# Side-chain substitutions in a minibinder against a bacterial crossover junction endodeoxyribonuclease

The target was a bacterial crossover junction endodeoxyribonuclease.

Target sequence: MKIIGIDPGLSGGIAILDNKKVVSIFDMPVMAEGKKNKRQLNSAQLVVLIKENIRSDEEVAVIVEQVNAMPGQGVTSMFNFGQTFGAIKGVCAALELPIFFVRPSKWKKHFDLINSSKDSSRTKVIEMYPTLSNNLAKKKDVNKSDAILIARFYSETRLKDNN

Starting binder sequence: QSPPLSEAAIAAIVSIMAQVDKEDEQQQGQSGDSEEERNRRMLNRALELLGKETGLSPEEKERIKKIFRRVYINQ

A model of the two together, with the target as the first chain:
Amino acid sequence: MKIIGIDPGLSGGIAILDNKKVVSIFDMPVMAEGKKNKRQLNSAQLVVLIKENIRSDEEVAVIVEQVNAMPGQGVTSMFNFGQTFGAIKGVCAALELPIFFVRPSKWKKHFDLINSSKDSSRTKVIEMYPTLSNNLAKKKDVNKSDAILIARFYSETRLKDNN
Amino acid sequence: QSPPLSEAAIAAIVSIMAQVDKEDEQQQGQSGDSEEERNRRMLNRALELLGKETGLSPEEKERIKKIFRRVYINQ
């Protein structure tokens, strides 16, 4: 069974697991939005990315981190996040994939990451998957590390009943 | 065994769901809704926007309605 873990947002990440094995990881695909330094989700590229990494006849589940706009963000930043989150859901819906959600506290508690630094997910993933150390070499790769743990959470909590 | 959705149908789903979540973020400070009430409101809004879409066949719209019900109501 393929499990797609998504850390949503323009700086987010995507991880594709086969059960507990990491198959592929990606930064969220983005494109320019008119002026320099403005970005938006590349939803067409996200469609392609997902379709190229699953077979049409295999069982797939998507798990997305359930987040709201951060407290203290301006009104425009809240709208942009909601728009991006909705577009991510729209891609998965259009591909007719089952979509599940998990709050950050839930999966972080599962991995003993509550009250840990933001970089602790990257350290945890490298410990679990030493062969990914080069793919996750920088602090910015916490996005892909979170996506892996989100997908792994689904595998450890939802798929154990299929054994 | 449904045929693949057209590119126009995919774009419409993505655009509609992006707009619905954008609007939902505007309403976060006006709490009082249960998760079920929020999801029903989002579904109703998505269906309203779909009804305004031009360039989709009636058959495509009916299929998209089923997709929205599944996503928002977990059917």

All structures and outcomes described here were computed, and none was checked by experiment.

## Helices 1 and 3 of the binder

The first design combined Lys22→Met in helix 1 with Ile67→Tyr in helix 3. In the starting binder, which served as the baseline, Lys22 lay against the target's Phe79 and Gln83, and Ile67 against its Ala93 and Glu96. The pair was predicted to impair binding severely. The binder shifted its pose, leaving Met22 without a stable partner, while Tyr67 met the target's Glu96 and Leu97 and hydrogen-bonded to the Leu97 backbone. The ring may not have fitted the original arrangement.

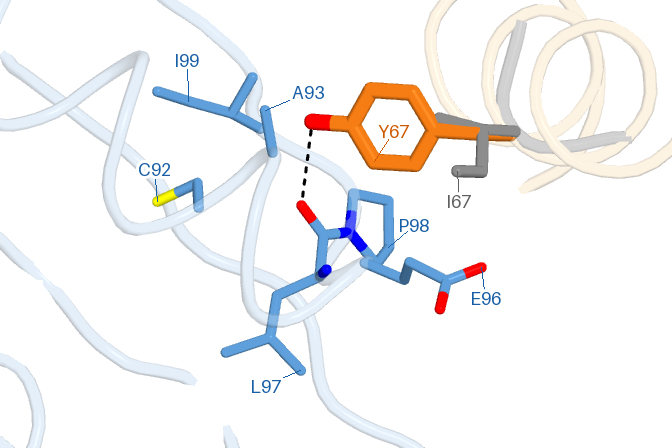
Ile67→Tyr near target Ala93, Glu96 and Leu97, with the old binder laid onto the new pose, the old side chain gray, the new one orange and target residues blue. Each close-up shows one of several predicted models, with close polar atoms joined by dashes; the description keeps to bonds found in a majority of the models.

Val14→Tyr and Ile67→Val came next. Val14 had rested on the target's Ala87, Gly90 and Val91, and Ile67 on its Ala93 and Glu96. Predicted binding was greatly impaired, and no reliable pose emerged. A tyrosine was probably too large for a spot where such small target residues allowed a close approach.

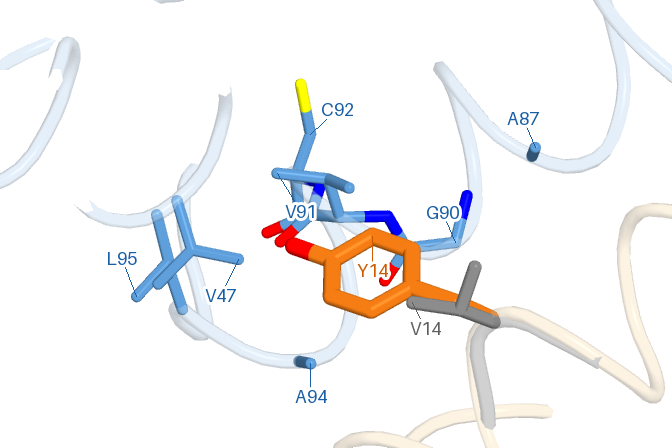
Val14→Tyr, laid onto the earlier pose, beside target Ala87, Gly90 and Val91.

Ala18→Leu enlarged a side chain touching the target's Gln83 and Ala87, while Arg63→Ala removed a salt bridge to its Glu96. This design was predicted to impair binding sharply and could not be placed with confidence. Crowding, the lost charge pair or both could have been responsible.

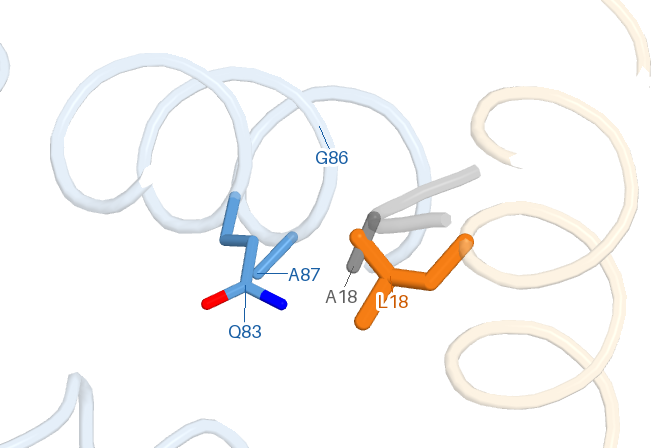
Ala18→Leu beside target Gln83, Gly86 and Ala87.

The same alanine was altered in Ala18→Trp, together with Arg70→Asn, which replaced another salt-bridge partner of the target's Glu96. A large impairment of binding was predicted, again without a dependable pose. An indole ring would plausibly struggle to fit where a methyl group had sat.

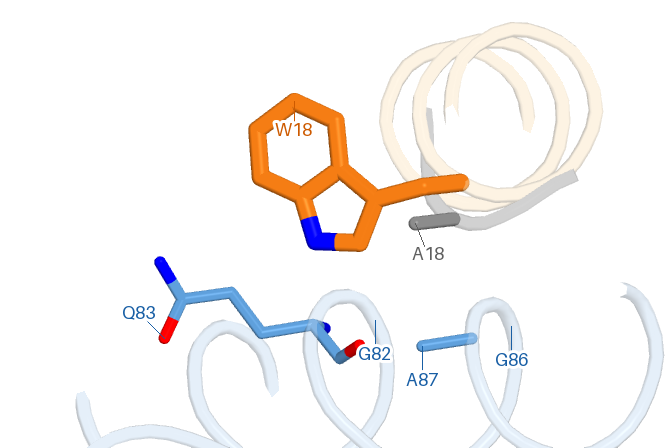
Ala18→Trp beside target Gly82, Gln83, Gly86 and Ala87.

Arg63→Tyr exchanged the arginine paired with the target's Glu96 for a neutral ring, and Tyr72→His changed a residue with no stable target contact. Together they were predicted to impair binding heavily. Tyr63 touched and hydrogen-bonded to Glu96, but the binder's Ile67 lost that residue, and its Asp21 and Glu25 left the target's Gly82. A neutral hydrogen bond may have been a poor replacement for the charge pair.

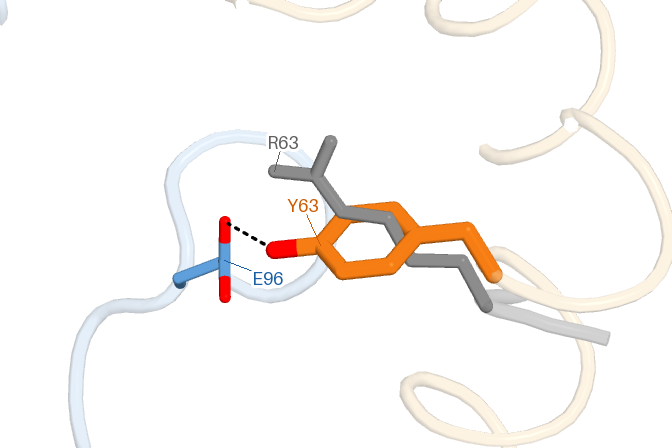
Arg63→Tyr beside target Glu96.

Ile10→Phe, at a position resting on the target's Ala94, was paired with Arg63→Thr at the Glu96 salt bridge. The prediction was of strongly impaired binding. Phe10 added the target's Val47 and Leu95, but Thr63 made no lasting contact and Ile67 again lost Glu96. Any benefit from the ring was apparently outweighed.

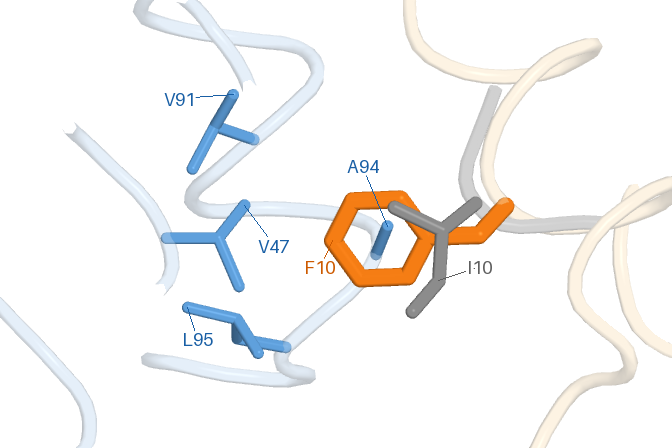
Ile10→Phe beside target Val47, Ala94 and Leu95.

Leu5→Trp altered a loop residue on the target's Ala94, and Met17→His a helix 1 residue lying across its Lys89 and Gly90. These substitutions were predicted to impair binding markedly, and the pose became uncertain. Rigid rings may have followed this surface less well than the aliphatic chains they replaced.

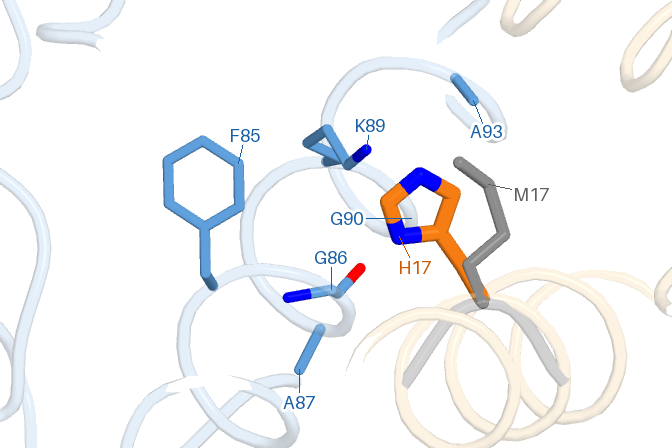
Met17→His, laid onto the earlier pose, beside target Gly86, Lys89, Gly90 and Ala93.

## The surface from Phe79 to Lys89 of the target

Asp21→Tyr and Glu25→Ile replaced acidic residues in helix 1. Asp21 had touched the target's Gly82 and Gly86, hydrogen-bonded to the Gly86 backbone and formed a salt bridge with Lys89; Glu25 had touched Met78 and Gly82. Binding was predicted to be badly impaired. Tyr21 gained the target's Phe85 but made neither polar interaction, and Ile25 kept only Met78. Leaving Lys89 without a polar partner probably contributed.

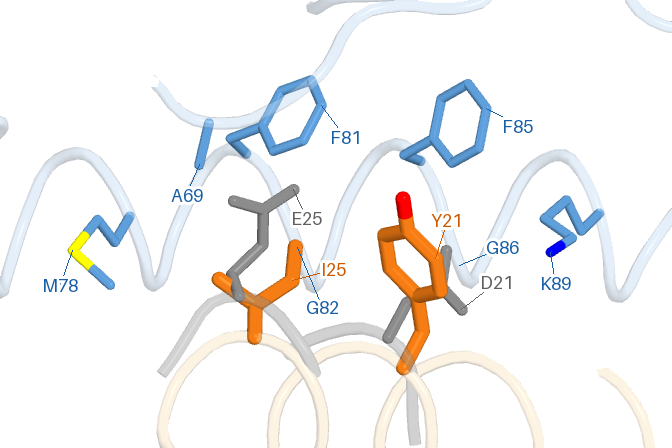
Asp21→Tyr and Glu25→Ile beside target Met78, Gly82, Phe85, Gly86 and Lys89.

Ile13→Val shortened a side chain on the target's Gly90 and Ala94, while Asp21→Glu lengthened the partner of its Lys89. This combination was predicted to improve binding and became the baseline. Val13 retained its neighbours. Glu21 gave up the backbone hydrogen bond but kept the salt bridge and reached the target's Phe85, and the binder's Glu25 gained a hydrogen bond to the Gly82 backbone. The helix may have settled more comfortably, although neither substitution was tested alone.

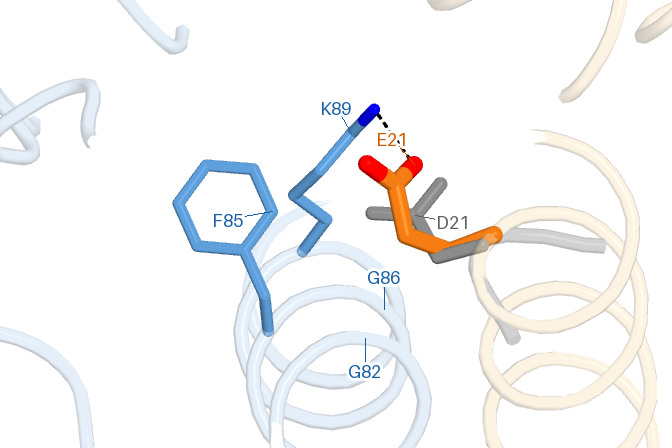
Asp21→Glu beside target Gly82, Phe85, Gly86 and Lys89.

Lys22→Gly removed a side chain that now touched only the target's Phe79, and Leu43→Tyr changed a helix 2 residue with no stable target contact. Improved binding was predicted, and both substitutions entered the baseline. Gly22 only grazed the target and Tyr43 stayed clear of it, but the binder's Gln19 now met Phe79. Glu25 moved its hydrogen bond to the backbone of the target's Ala69, while Glu21 lost Gly82 and Phe85. Removing the lysine perhaps made room for this rearrangement, though Tyr43 could have acted through the fold.

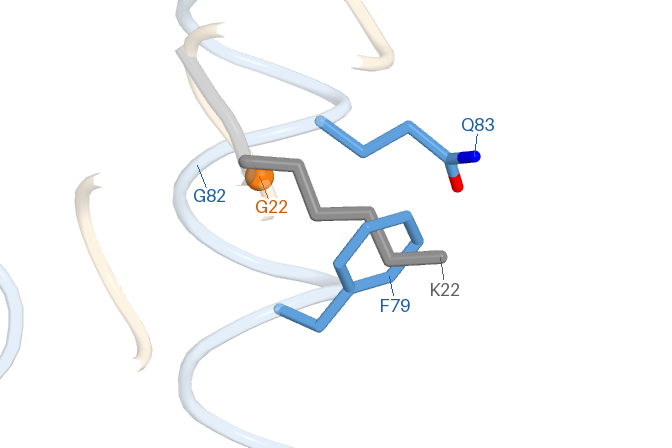
Lys22→Gly beside target Phe79, Gly82 and Gln83.

## The ends and centre of the contact face

Gln26→Phe was combined with Ile67→Arg. Gln26 had touched the target's Val75 and Phe79 and hydrogen-bonded to the Val75 backbone, while Ile67 lay on its Ala93 and Glu96. The design was predicted to impair binding. Phe26 retained only the packing on Val75. Arg67 left Ala93, which the binder's Val71 picked up, and formed a salt bridge with Glu96 as Arg63 lost its own. A hydrogen bond thus seemed to have been spent while the charge pair merely moved.

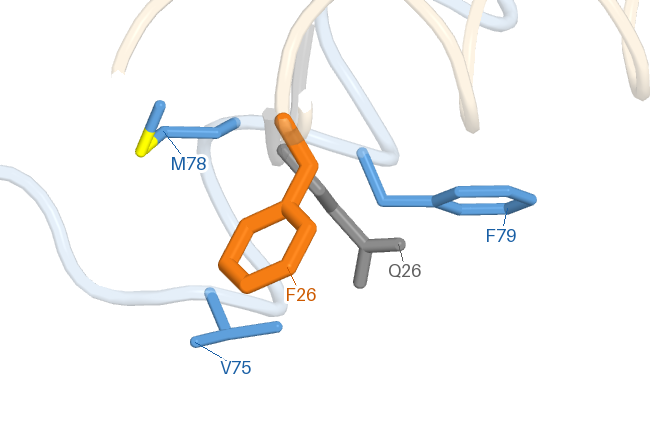
Gln26→Phe beside target Val75, Met78 and Phe79.

Val13→Gln put an amide at the position facing the target's Gly90 and Ala94, and Gln28→Leu changed a loop residue that brushed its Asn68, Ala69 and Met78. Predicted binding was severely impaired, with no trustworthy pose. The longer, polar glutamine was probably ill suited to that nonpolar patch.

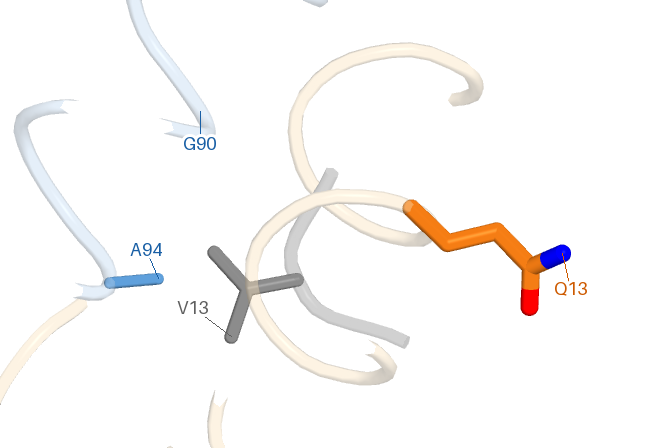
Val13→Gln, laid onto the earlier pose, beside target Gly90 and Ala94.

Val14→Leu enlarged the residue on the target's Ala87, Gly90 and Val91, while Glu23→Ile altered one that skimmed its Phe79. An impairment of binding was predicted. Ile23 remained peripheral, Leu14 lost Ala87, and the binder's Gln19 lost Phe79. Even this modest extra bulk may have nudged helix 1 away.

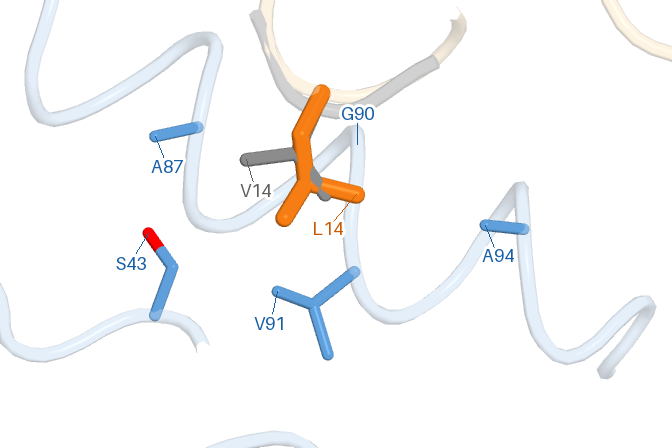
Val14→Leu beside target Ala87, Gly90 and Val91.

## Binder position 25 and its neighbours

Glu21→Asp and Glu25→Arg were made together. Glu21 had touched the target's Gly86 and paired with its Lys89. Glu25 had packed against Asn68, Ala69, Met78, Phe81 and Gly82, besides hydrogen-bonding to the Ala69 backbone. Binding was predicted to be essentially unchanged, so the baseline stood. Asp21 preserved the salt bridge, and Arg25 kept Met78, Phe81 and Gly82 while hydrogen-bonding to the backbone of the target's Val67. Position 25 apparently did not require a negative charge.

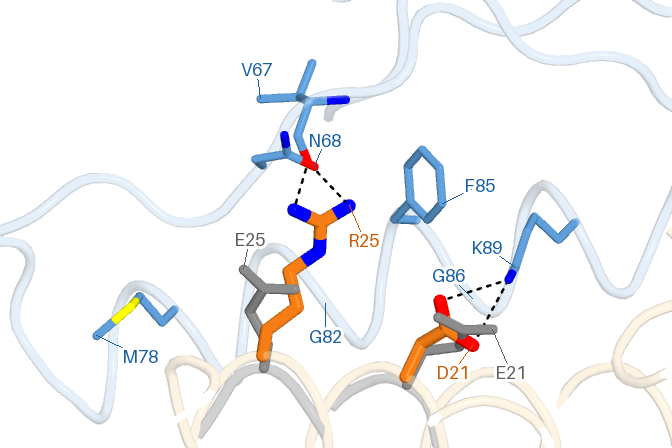
Glu25→Arg and Glu21→Asp beside target Val67, Met78, Gly82 and Lys89.

Glu21→Gln neutralised the partner of the target's Lys89, and Gln28→His changed the residue brushing its Asn68, Ala69 and Met78. The pair left predicted binding about level and was not kept. Gln21 hydrogen-bonded to Lys89 and touched Gly82, Phe85 and Gly86, whereas His28 made no lasting contact and Glu25 lost Met78. A neutral polar partner seemed sufficient for the lysine.

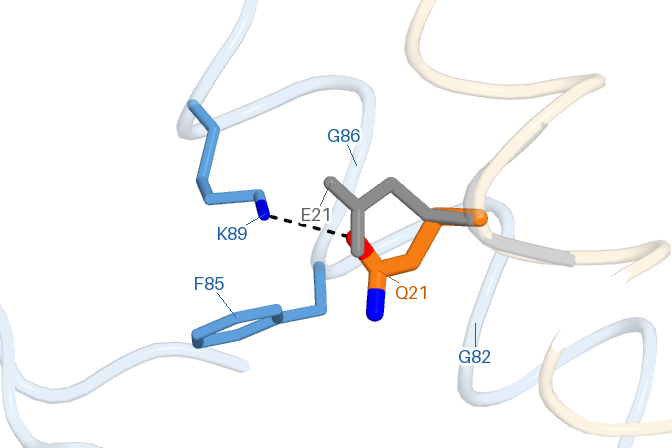
Glu21→Gln beside target Gly82, Phe85, Gly86 and Lys89.

Ala18→Leu, facing the target's Gln83 and Ala87, was then paired with Glu25→Ile, at the residue hydrogen-bonded to its Ala69. This was predicted to impair binding. Leu18 kept the alanine's partners, but Gln19 lost the target's Phe79, and Ile25 lost Asn68, Phe81 and the hydrogen bond. The short, branched isoleucine may have lacked reach, or the leucine may have crowded the interface.

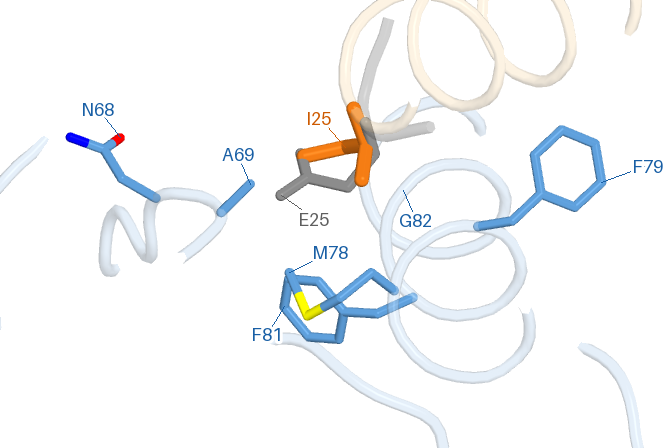
Glu25→Ile beside target Asn68, Ala69, Met78, Phe81 and Gly82.

Glu25→Phe placed a ring at that same site, while Gly29→Ala added a methyl group where there had been no stable target contact. No appreciable change in binding was predicted, and the baseline was retained. Phe25 kept the glutamate's packing and added the target's Val67 and Phe85; Ala29 met Met78, and Gln28 met Ala69. Broader packing may simply have offset the lost hydrogen bond.

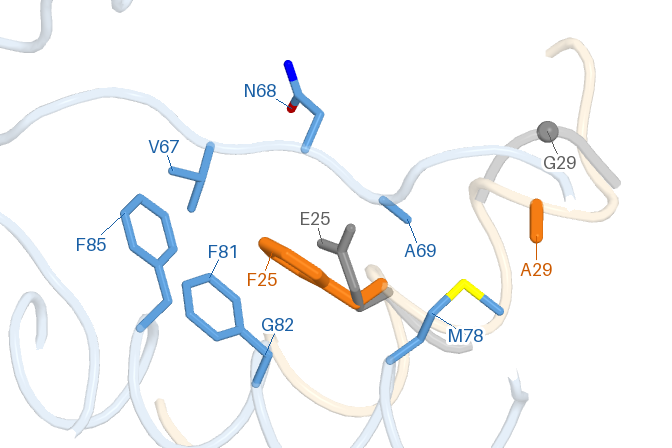
Glu25→Phe and Gly29→Ala beside target Val67, Ala69, Met78, Phe81 and Phe85.

Glu25→Met offered that site a flexible nonpolar chain, alongside Arg38→His at a helix 2 position that grazed the target's Asn68. Predicted binding stayed much the same, and neither substitution was adopted. Met25 lay on the target's Ala69, Met78, Phe81 and Gly82, and His38 had no stable partner. Reaching this patch appeared to matter more than polarity.

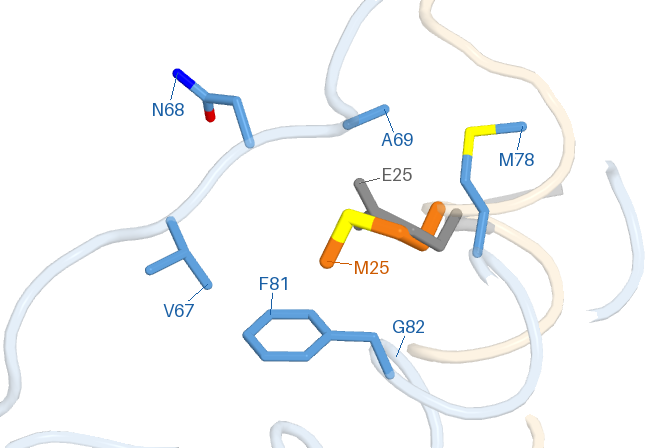
Glu25→Met beside target Ala69, Met78, Phe81 and Gly82.

## The interface as a whole

The best design carried Ile13→Val, Asp21→Glu, Lys22→Gly and Leu43→Tyr. Its interface was modelled with confidence, and it was predicted to improve binding greatly over the starting binder.

Final binder sequence: QSPPLSEAAIAAVVSIMAQVEGEDEQQQGQSGDSEEERNRRMYNRALELLGKETGLSPEEKERIKKIFRRVYINQ

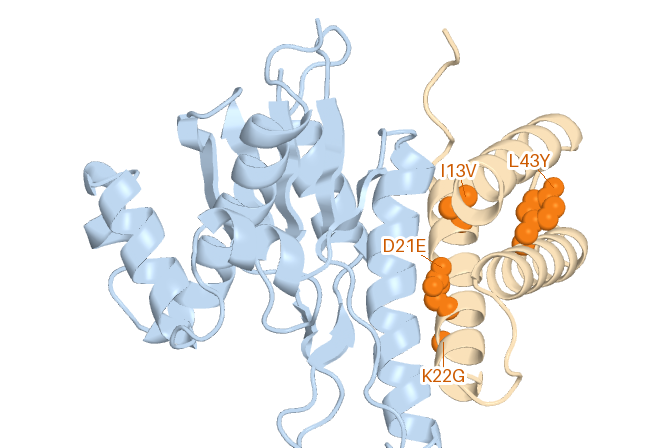
The final complex, with the target pale blue, the binder pale orange and side chains that differ from the start shown as orange spheres.

Because substitutions came in pairs, preferences at single positions remained inferences. The predictions favoured a close, nonpolar fit against the target's helix from Gln83 to Ala94, supplied by the binder's Leu5, Ile10, Val13, Val14, Met17 and Ala18. They argued against rings along this face, extra bulk at positions 14 and 18, and glutamine at 13. The target's Lys89 was best served by an acid or amide at binder position 21, and its Glu96 by Arg63, with Ile67 packed alongside.

At the other end, the predictions favoured glycine at binder position 22, with Gln19 on the target's Phe79 and Gln26 hydrogen-bonded to its Val75 backbone. Position 25 accepted glutamate, arginine, phenylalanine or methionine, all long enough to reach the target's Phe81, whereas isoleucine appeared only in designs with impaired predicted binding. Overall, they favoured preserving the close helical fit and its flanking polar partners over adding larger side chains for extra contact.